Mutations in a minibinder against acetoacetate decarboxylase

Target, acetoacetate decarboxylase: MKNGSYFIEREKLNAFMKGAAMNEEEGLYIFWETDPKVARRVLPPQLELIDPEHPQVYSYFVNIREPTFAPWYMEAGIGILGARYKEHTGLYFCNLQLSGPGAQMGLLSGREMSGLPKKMCEKIVVERNDDIAHVVVEAKGRRIFEAEIEIGSYNEPIMEAGFTDLVPGASADGYCFLFKYDICSGKDDNVILQNATLLGYDSVTDYRSWEAASIKSISMEPSLDDPWSELVVIKPLGAAYSINSNWVRGMHVLARFEEKESDDLFSYLFAGRYDRSTISTGHQRYGQY

Starting binder: MDEEIKRRFMELLASDPERQARARELLDELGDVLEEYATADPRTKRILRREAYQLVGMVLHVAKPFGDMPLKRAFLLYVMRYVKRYK

A model of the two together, with the target as the first chain:
Amino acid sequence: MKNGSYFIEREKLNAFMKGAAMNEEEGLYIFWETDPKVARRVLPPQLELIDPEHPQVYSYFVNIREPTFAPWYMEAGIGILGARYKEHTGLYFCNLQLSGPGAQMGLLSGREMSGLPKKMCEKIVVERNDDIAHVVVEAKGRRIFEAEIEIGSYNEPIMEAGFTDLVPGASADGYCFLFKYDICSGKDDNVILQNATLLGYDSVTDYRSWEAASIKSISMEPSLDDPWSELVVIKPLGAAYSINSNWVRGMHVLARFEEKESDDLFSYLFAGRYDRSTISTGHQRYGQY
Amino acid sequence: MDEEIKRRFMELLASDPERQARARELLDELGDVLEEYATADPRTKRILRREAYQLVGMVLHVAKPFGDMPLKRAFLLYVMRYVKRYK
């Protein structure tokens, strides 16, 4: 067969979609404590902080080498660790940046299926030579993240992060909070957010390796569209270099929000998913009606 | 290996003999790795450091169903300080 079809039988769709996984992710995981006021500001009001005086940022920078659903791609993520909704605790993602040949499909499927706040960027580089590793994330001409990591030990005893007991051959549970919603045209050229739904993203990770590491340096350029630098480094906690595979065990609806509460969430959900580029371009709508 | 930390893990795991035995093996192996690390050359130190932290993870994994976060924190801190001291 030389051609596909825009019609696909349900049985084939199920076969294509079954068993989706992010196999053989390889790269850096980096943890720091950020400013309490910042963490509360960026976290939606529906989510609590477990330790509001010492909020932690979780970030990672990986080559997803063998995804089941796309060619390989680079992914970099940043979020608040220790968010809580009722009996659930987990990670709240502020943003993920993607680059590489599989990135567009990883972005579309992640946003549409799971509500992941994914954007495309120009460059994600993770390099390692012996015990020294470097990472750069470049978005729209800015190095929104750059770090030097030394493999060997953590900066602090990071027991509260829950990563110090990872072993080869064992599985680890993960949980993160995501939002799905509708973006619709409103009155007077407004764009409104409707039907917001808080999801629990319940995942499993299998580790081949987890190598303790220290943060030697972090720098983040300010960016209008990709403001990773808002999550300031108050205290470096540690890092790791890891090879692992992960998949979704389940997606759980935790809450659905009414019209006003949904639209109020737009302030929290915009920057991880959209750019303010029209403000920076100076271009205006042509024509009048 | 710090004998007080080892003793506290043995007490923590006393109700589960299989986990207790496994933790004892891992803690003894970690003690051997740290002892070798202290006098190893720089290249060998990098390998042993990696092995030490893997053994830490294994001990903490065996003890995962049990509490005592102060012990677990003291254990990690002990290894971190040891590795730094003989770097």

None of these binders was made or assayed, so all structures and binding effects are computed predictions.

1. The first variant carries L76H, in helix 4 of the binder, where the leucine rests against the target's Tyr154, Pro157 and Thr164. Predicted affinity decreases relative to the starting design, which remains the baseline. The variant cannot be placed reliably on the target, so its contacts are unknown. A polar imidazole ring is probably a poor substitute for an aliphatic side chain on this largely nonpolar patch.

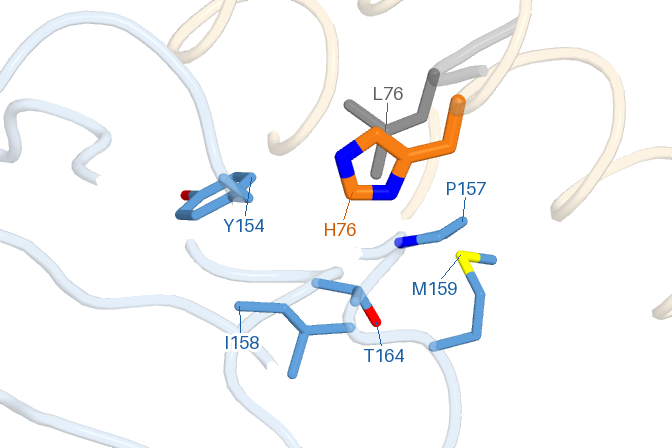
L76H beside target Tyr154, Pro157 and Thr164, with the old side chain in gray, the new one in orange and target residues in blue. Throughout, dashed lines are the polar contacts of just the one model drawn; the text counts only contacts that most of the models share.

2. Q54L replaces a helix 3 glutamine that lies against the target's Pro168. The mutation decreases predicted affinity and is set aside. No dependable binding arrangement emerges to explain why, although the result suggests that a neighboring proline is not reason enough to make a position hydrophobic.

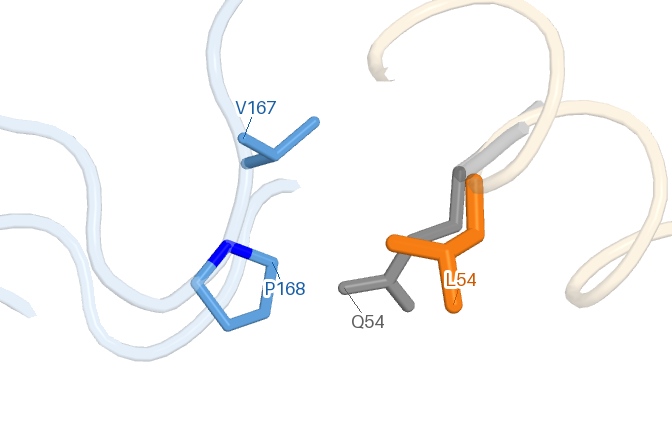
Q54L with target Val167 and Pro168.

3. Also in helix 3, L60R puts arginine in place of a leucine that touches the target's Met159, Thr164 and Asp165. Predicted affinity decreases, and the binder's placement becomes uncertain. Arginine could in principle pair with the aspartate, but the cost of fitting a long, charged group into the leucine's space may outweigh that attraction.

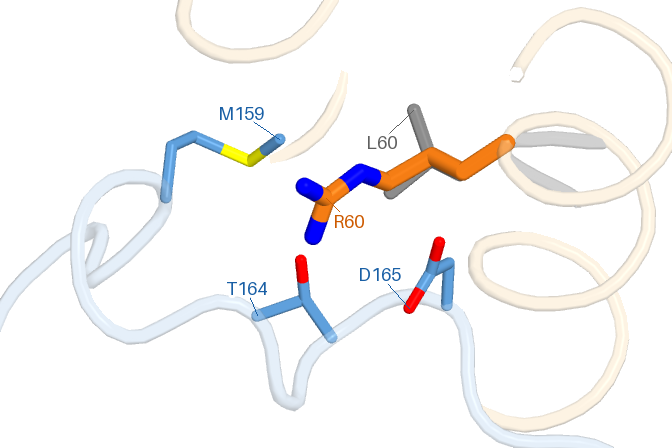
L60R overlaid on the baseline pose, near target Met159, Thr164 and Asp165.

4. Y53F removes the hydroxyl from a helix 3 tyrosine that contacts the target's Gly152, Ser153, Tyr154 and Ala212 and forms a hydrogen bond with that serine. Predicted affinity increases greatly, and this variant becomes the baseline. The phenylalanine stays against Gly152, Ser153 and Ala212, giving up the hydrogen bond and the Tyr154 contact. Nearby, binder Arg49 gains a salt bridge to target Glu150, while binder Arg50 pairs with target Asp130 and touches Ile151. The hydroxyl may have cost more to strip of water than its bond repaid, and its removal may let the helix settle closer to the acidic residues.

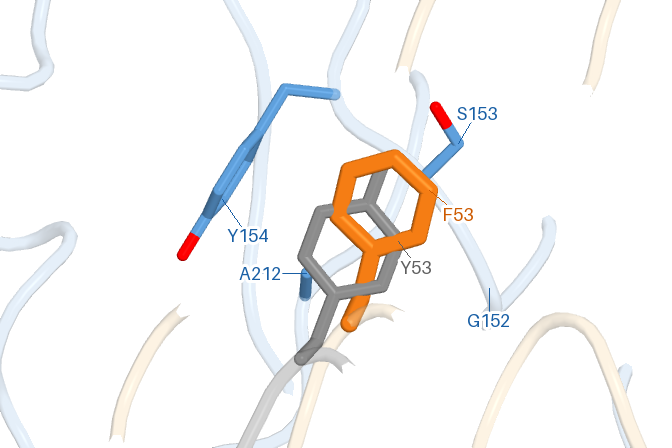
Y53F among target Gly152, Ser153, Tyr154 and Ala212.

5. With Phe53 in place, M80I changes a helix 4 methionine that lies along the target's Tyr154, Glu156 and Pro157. The result is a large increase in predicted affinity, so the baseline now carries both Y53F and M80I. Isoleucine meets the same target residues, and binder Phe53 regains its contact with Tyr154. Since the partners at position 80 are unchanged, the benefit plausibly comes from shape: a compact, branched side chain may fit this loop more closely and lose less freedom on binding than flexible methionine.

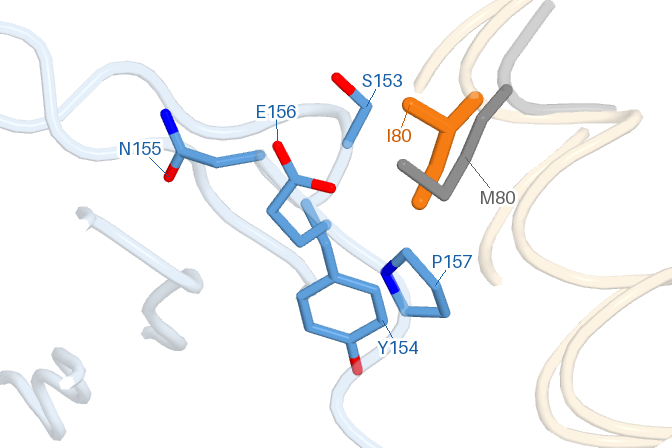
M80I along the target segment from Ser153 to Pro157.

6. I80V shortens that isoleucine by one carbon where it meets the target's Tyr154, Glu156 and Pro157. Predicted affinity decreases sharply, and Ile80 is retained. Valine reaches only Glu156. Binder Lys84 gains a salt bridge to that glutamate and a hydrogen bond to the backbone of target Asn155, but helix 3 loses contacts, including the bridge from Arg50 to target Asp130. Branching alone is apparently insufficient, and the side chain probably must also reach the tyrosine and proline rings.

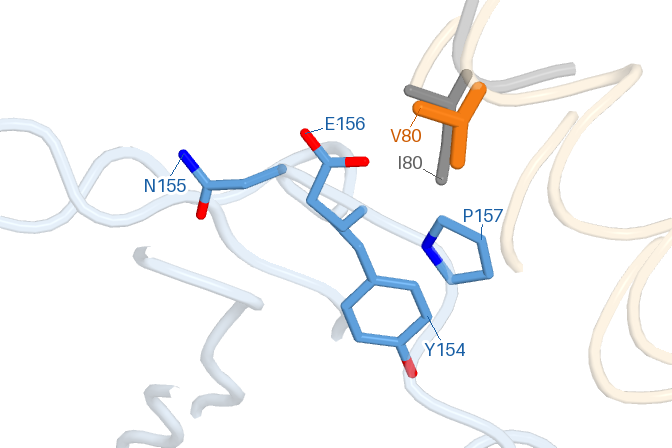
I80V with target Tyr154, Asn155, Glu156 and Pro157.

7. In the baseline, His61 of binder helix 3 forms a hydrogen bond to the backbone of target Asp165 and leans on Val167. With H61V, predicted affinity decreases. Valine touches both target residues, but its side chain cannot form the hydrogen bond. The binder also loses its bridges from Arg50 to target Asp130 and from Arg73 to target Glu160, along with Leu76's contact with target Met159. The histidine's directional bond may therefore help align the wider interface.

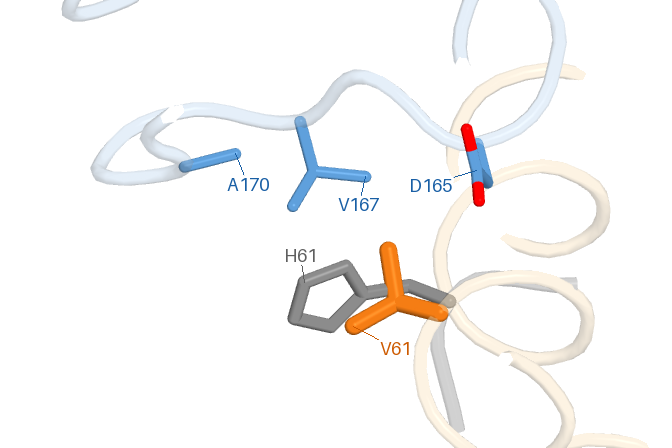
H61V near target Asp165, Val167 and Ala170.

8. L77E introduces a negative charge in helix 4, at a leucine whose only target partner is Pro157. Predicted affinity is essentially unchanged, and the baseline keeps its leucine. Glutamate still lies against the proline, while binder Arg46 loses its packing against target Asp131. Position 77 is probably exposed enough for the carboxylate to remain in water.

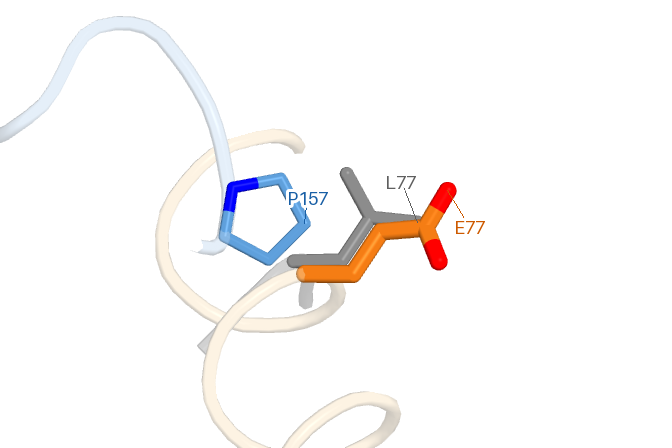
L77E next to target Pro157.

9. L76N places a small amide at binder Leu76, which in the current baseline sits among the target's Tyr154, Pro157, Met159 and Thr164. A large decrease in predicted affinity follows. Asparagine keeps only the proline contact, and binder His61 loses its hydrogen bond to the backbone of target Asp165. Although asparagine resembles leucine in outline, its polar end seems unable to replace the hydrocarbon surface that this patch favors.

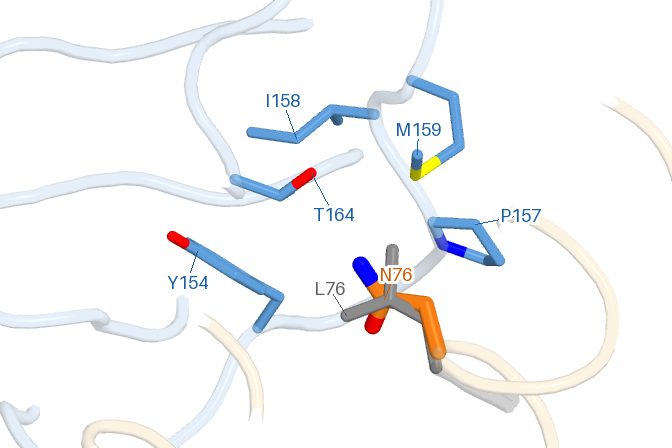
L76N among target Tyr154, Pro157, Met159 and Thr164.

10. L76K exchanges the same leucine, with its contacts to target Tyr154, Pro157, Met159 and Thr164, for a longer, positively charged residue. Predicted affinity decreases steeply. Lysine finds no consistent partner and the binder shifts on the target, breaking the salt bridges from its Arg46, Arg49 and Arg50 to target Asp131, Glu150 and Asp130, respectively. A likely interpretation is that the complex rearranges to avoid burying the charge.

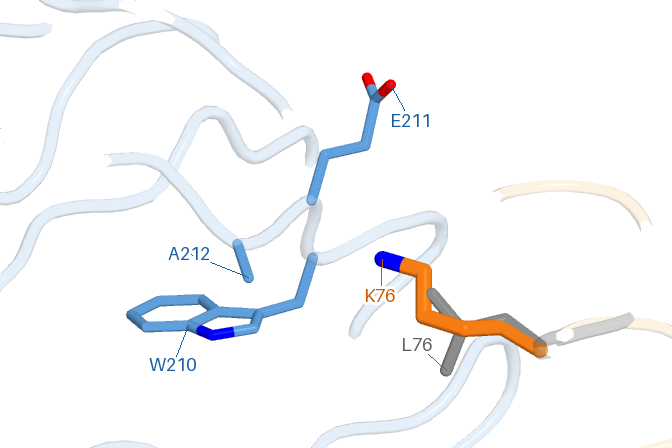
L76K with the baseline binder overlaid on the variant's pose, showing target Trp210, Glu211 and Ala212.

11. L77A trims the helix 4 leucine beside target Pro157 down to a methyl group. Predicted affinity stays about level, and the mutation is not carried forward. Alanine only grazes the proline. Taken with the glutamate variant, this suggests that the contact contributes little, even though position 77 directly follows the sensitive Leu76 in the binder.

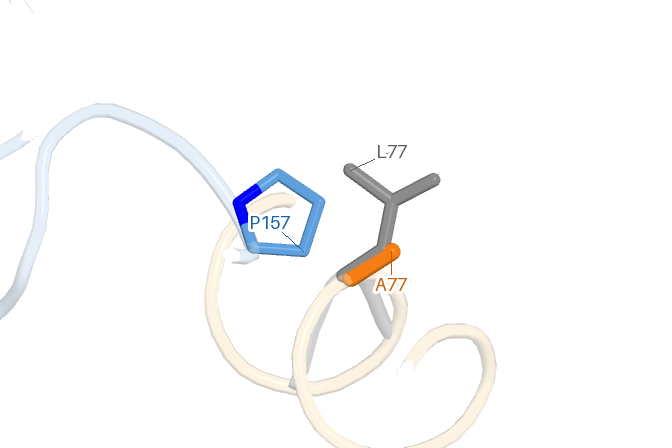
L77A next to target Pro157.

12. L76A makes the same truncation at the binder leucine that contacts target Tyr154, Pro157, Met159 and Thr164. Here predicted affinity decreases greatly. Alanine touches only target Glu160, and the binder's Arg50, His61 and Lys72 lose their respective interactions with target Asp130, Asp165 and Met159. Because alanine adds no polar group, the result implies that this site needs bulk as well as nonpolar character.

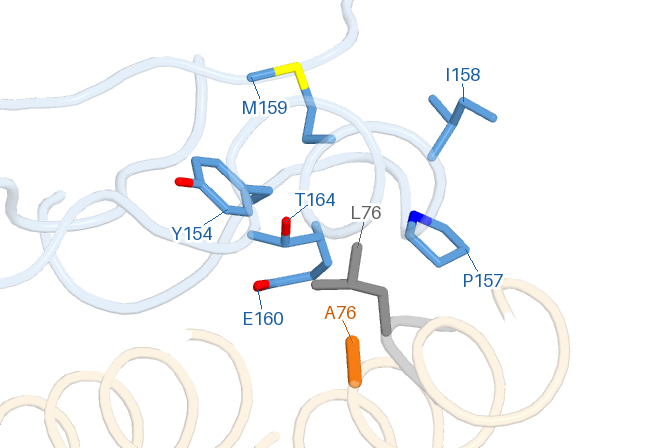
L76A with target Tyr154, Pro157, Met159, Glu160 and Thor164.

13. R73G removes a helix 4 side chain that lies across the target's Pro157 and forms a salt bridge with its Glu160. The variant shows a large decrease in predicted affinity, and modelling yields no trustworthy complex. Glycine can supply neither interaction, which is the simplest explanation, and its flexibility may also weaken the helix.

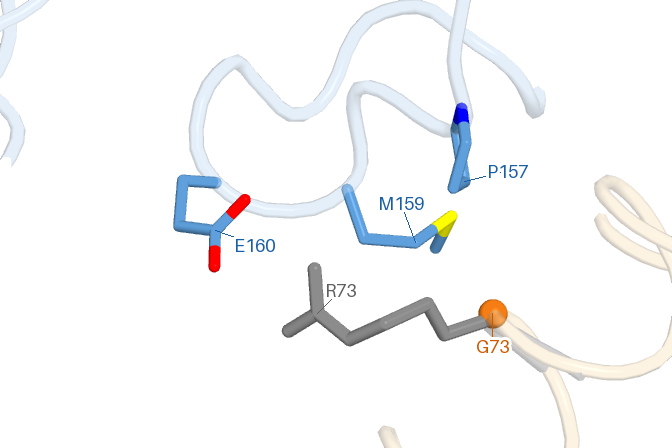
R73G overlaid on the baseline pose, near target Pro157, Met159 and Glu160.

14. R49D reverses the charge of a helix 3 arginine that pairs with the target's Glu150 and rests on its Gly152 and Ser153. Predicted affinity decreases by a wide margin. Aspartate keeps the glycine contact and forms a hydrogen bond to the serine backbone, but the Glu150 bridge is gone, the binder moves, and its Arg73 no longer pairs with target Glu160. Repulsion from this acidic part of the target probably outweighs the new bond.

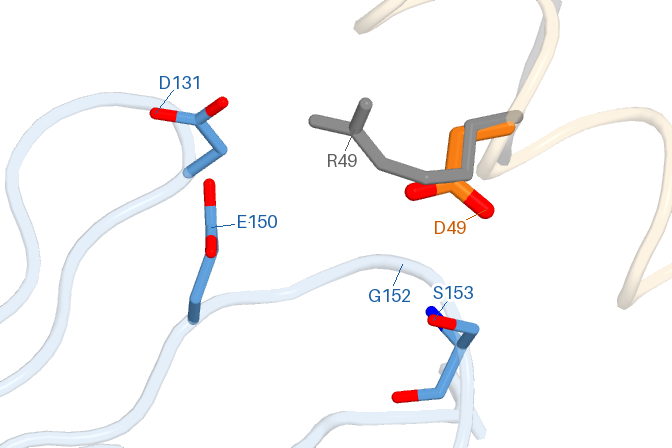
R49D with target Asp131, Glu150, Gly152 and Ser153.

15. L60F brings an aromatic ring to binder position 60, where the baseline leucine touches target Thr164 and Asp165. The mutation decreases predicted affinity. Phenylalanine keeps both contacts and adds target Met159, yet binder His61 loses its bond to the Asp165 backbone and binder Leu76 parts from Thr164. The larger ring seems to gain its extra contact at its neighbors' expense.

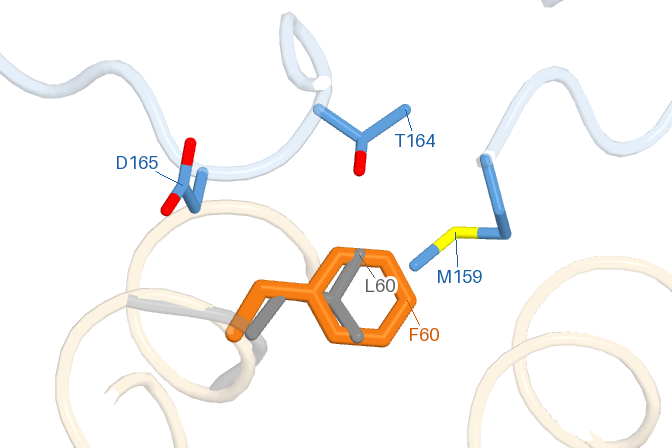
L60F beside target Met159, Thr164 and Asp165.

16. L60N sets a polar residue of roughly leucine's size at the same site, against target Thr164 and Asp165. Compared with the baseline, predicted affinity decreases. Asparagine forms a hydrogen bond to the threonine backbone and still touches the aspartate, and binder Lys84 bonds to the backbone of target Asn155. However, binder His61 again loses its hydrogen bond, and binder Lys87 its salt bridge to target Glu150. Together, the substitutions at position 60 suggest a preference for a medium-sized aliphatic side chain.

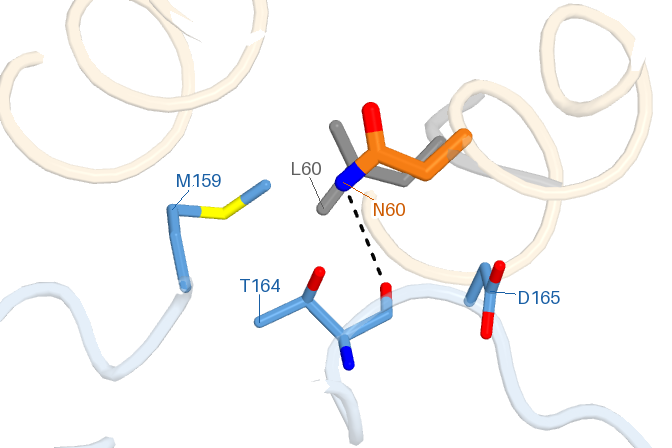
L60N beside target Met159, Thr164 and Asp165.

17. R73V substitutes a short, branched hydrocarbon for the binder arginine that spans target Pro157 and Glu160. Predicted affinity decreases sharply, with no well-defined placement on the target. Like glycine, valine lacks the arginine's reach and charge and is less suited to a helix, so these variants cannot separate the possible causes.

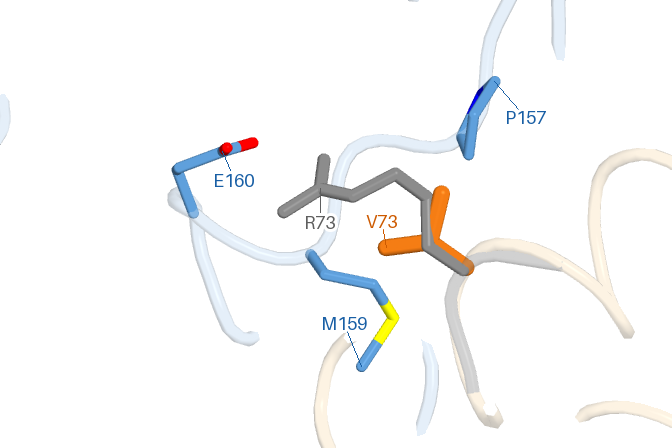
R73V overlaid on the baseline pose, near target Pro157, Met159 and Glu160.

The best design overall is variant 5, which combines Y53F and M80I and has a much higher predicted affinity than the starting binder.

Final binder: MDEEIKRRFMELLASDPERQARARELLDELGDVLEEYATADPRTKRILRREAFQLVGMVLHVAKPFGDMPLKRAFLLYVIRYVKRYK

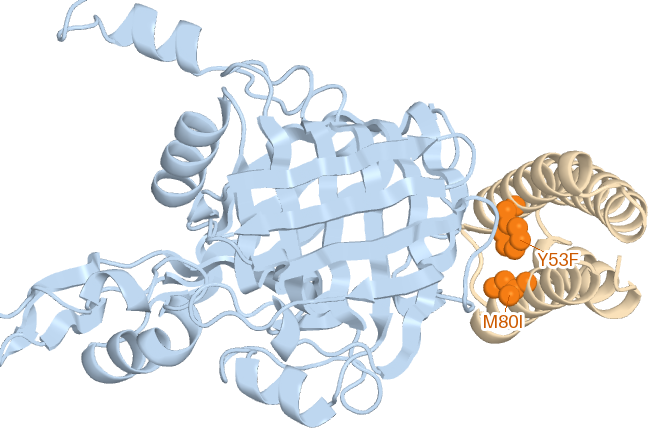
The final complex, with the target in pale blue, the binder in pale orange and the side chains changed by Y53F and M80I as orange spheres.

The predictions favor a binder that presents closely fitted nonpolar side chains to the target stretch from Gly152 to Asp165. On helix 3, this means phenylalanine in preference to tyrosine at position 53, and leucine at 60. On helix 4, it means leucine at 76 and isoleucine at 80, both against the target's Tyr154 and Pro157. Around these residues, the modelled interface matches acidic target groups with positive charge: binder Arg46, Arg49 and Arg50 face target Asp130, Asp131, Glu150 and Glu211, while binder Lys64 and Arg73 pair with target Asp165 and Glu160, respectively. Of these basic residues, only Arg49 and Arg73 are probed by mutation, and both appear important. Binder His61 adds a hydrogen bond to the target backbone that seems worth keeping.

The same predictions disfavor polar, charged or very small residues at binder position 76, a shorter side chain at 80, and charged, polar or aromatic replacements at 60. They also argue against an acid at 49, glycine or valine at 73, valine at 61 and, at least in the starting design, leucine at 54. Position 77 offers the most freedom, accepting glutamate or alanine with little change in predicted affinity.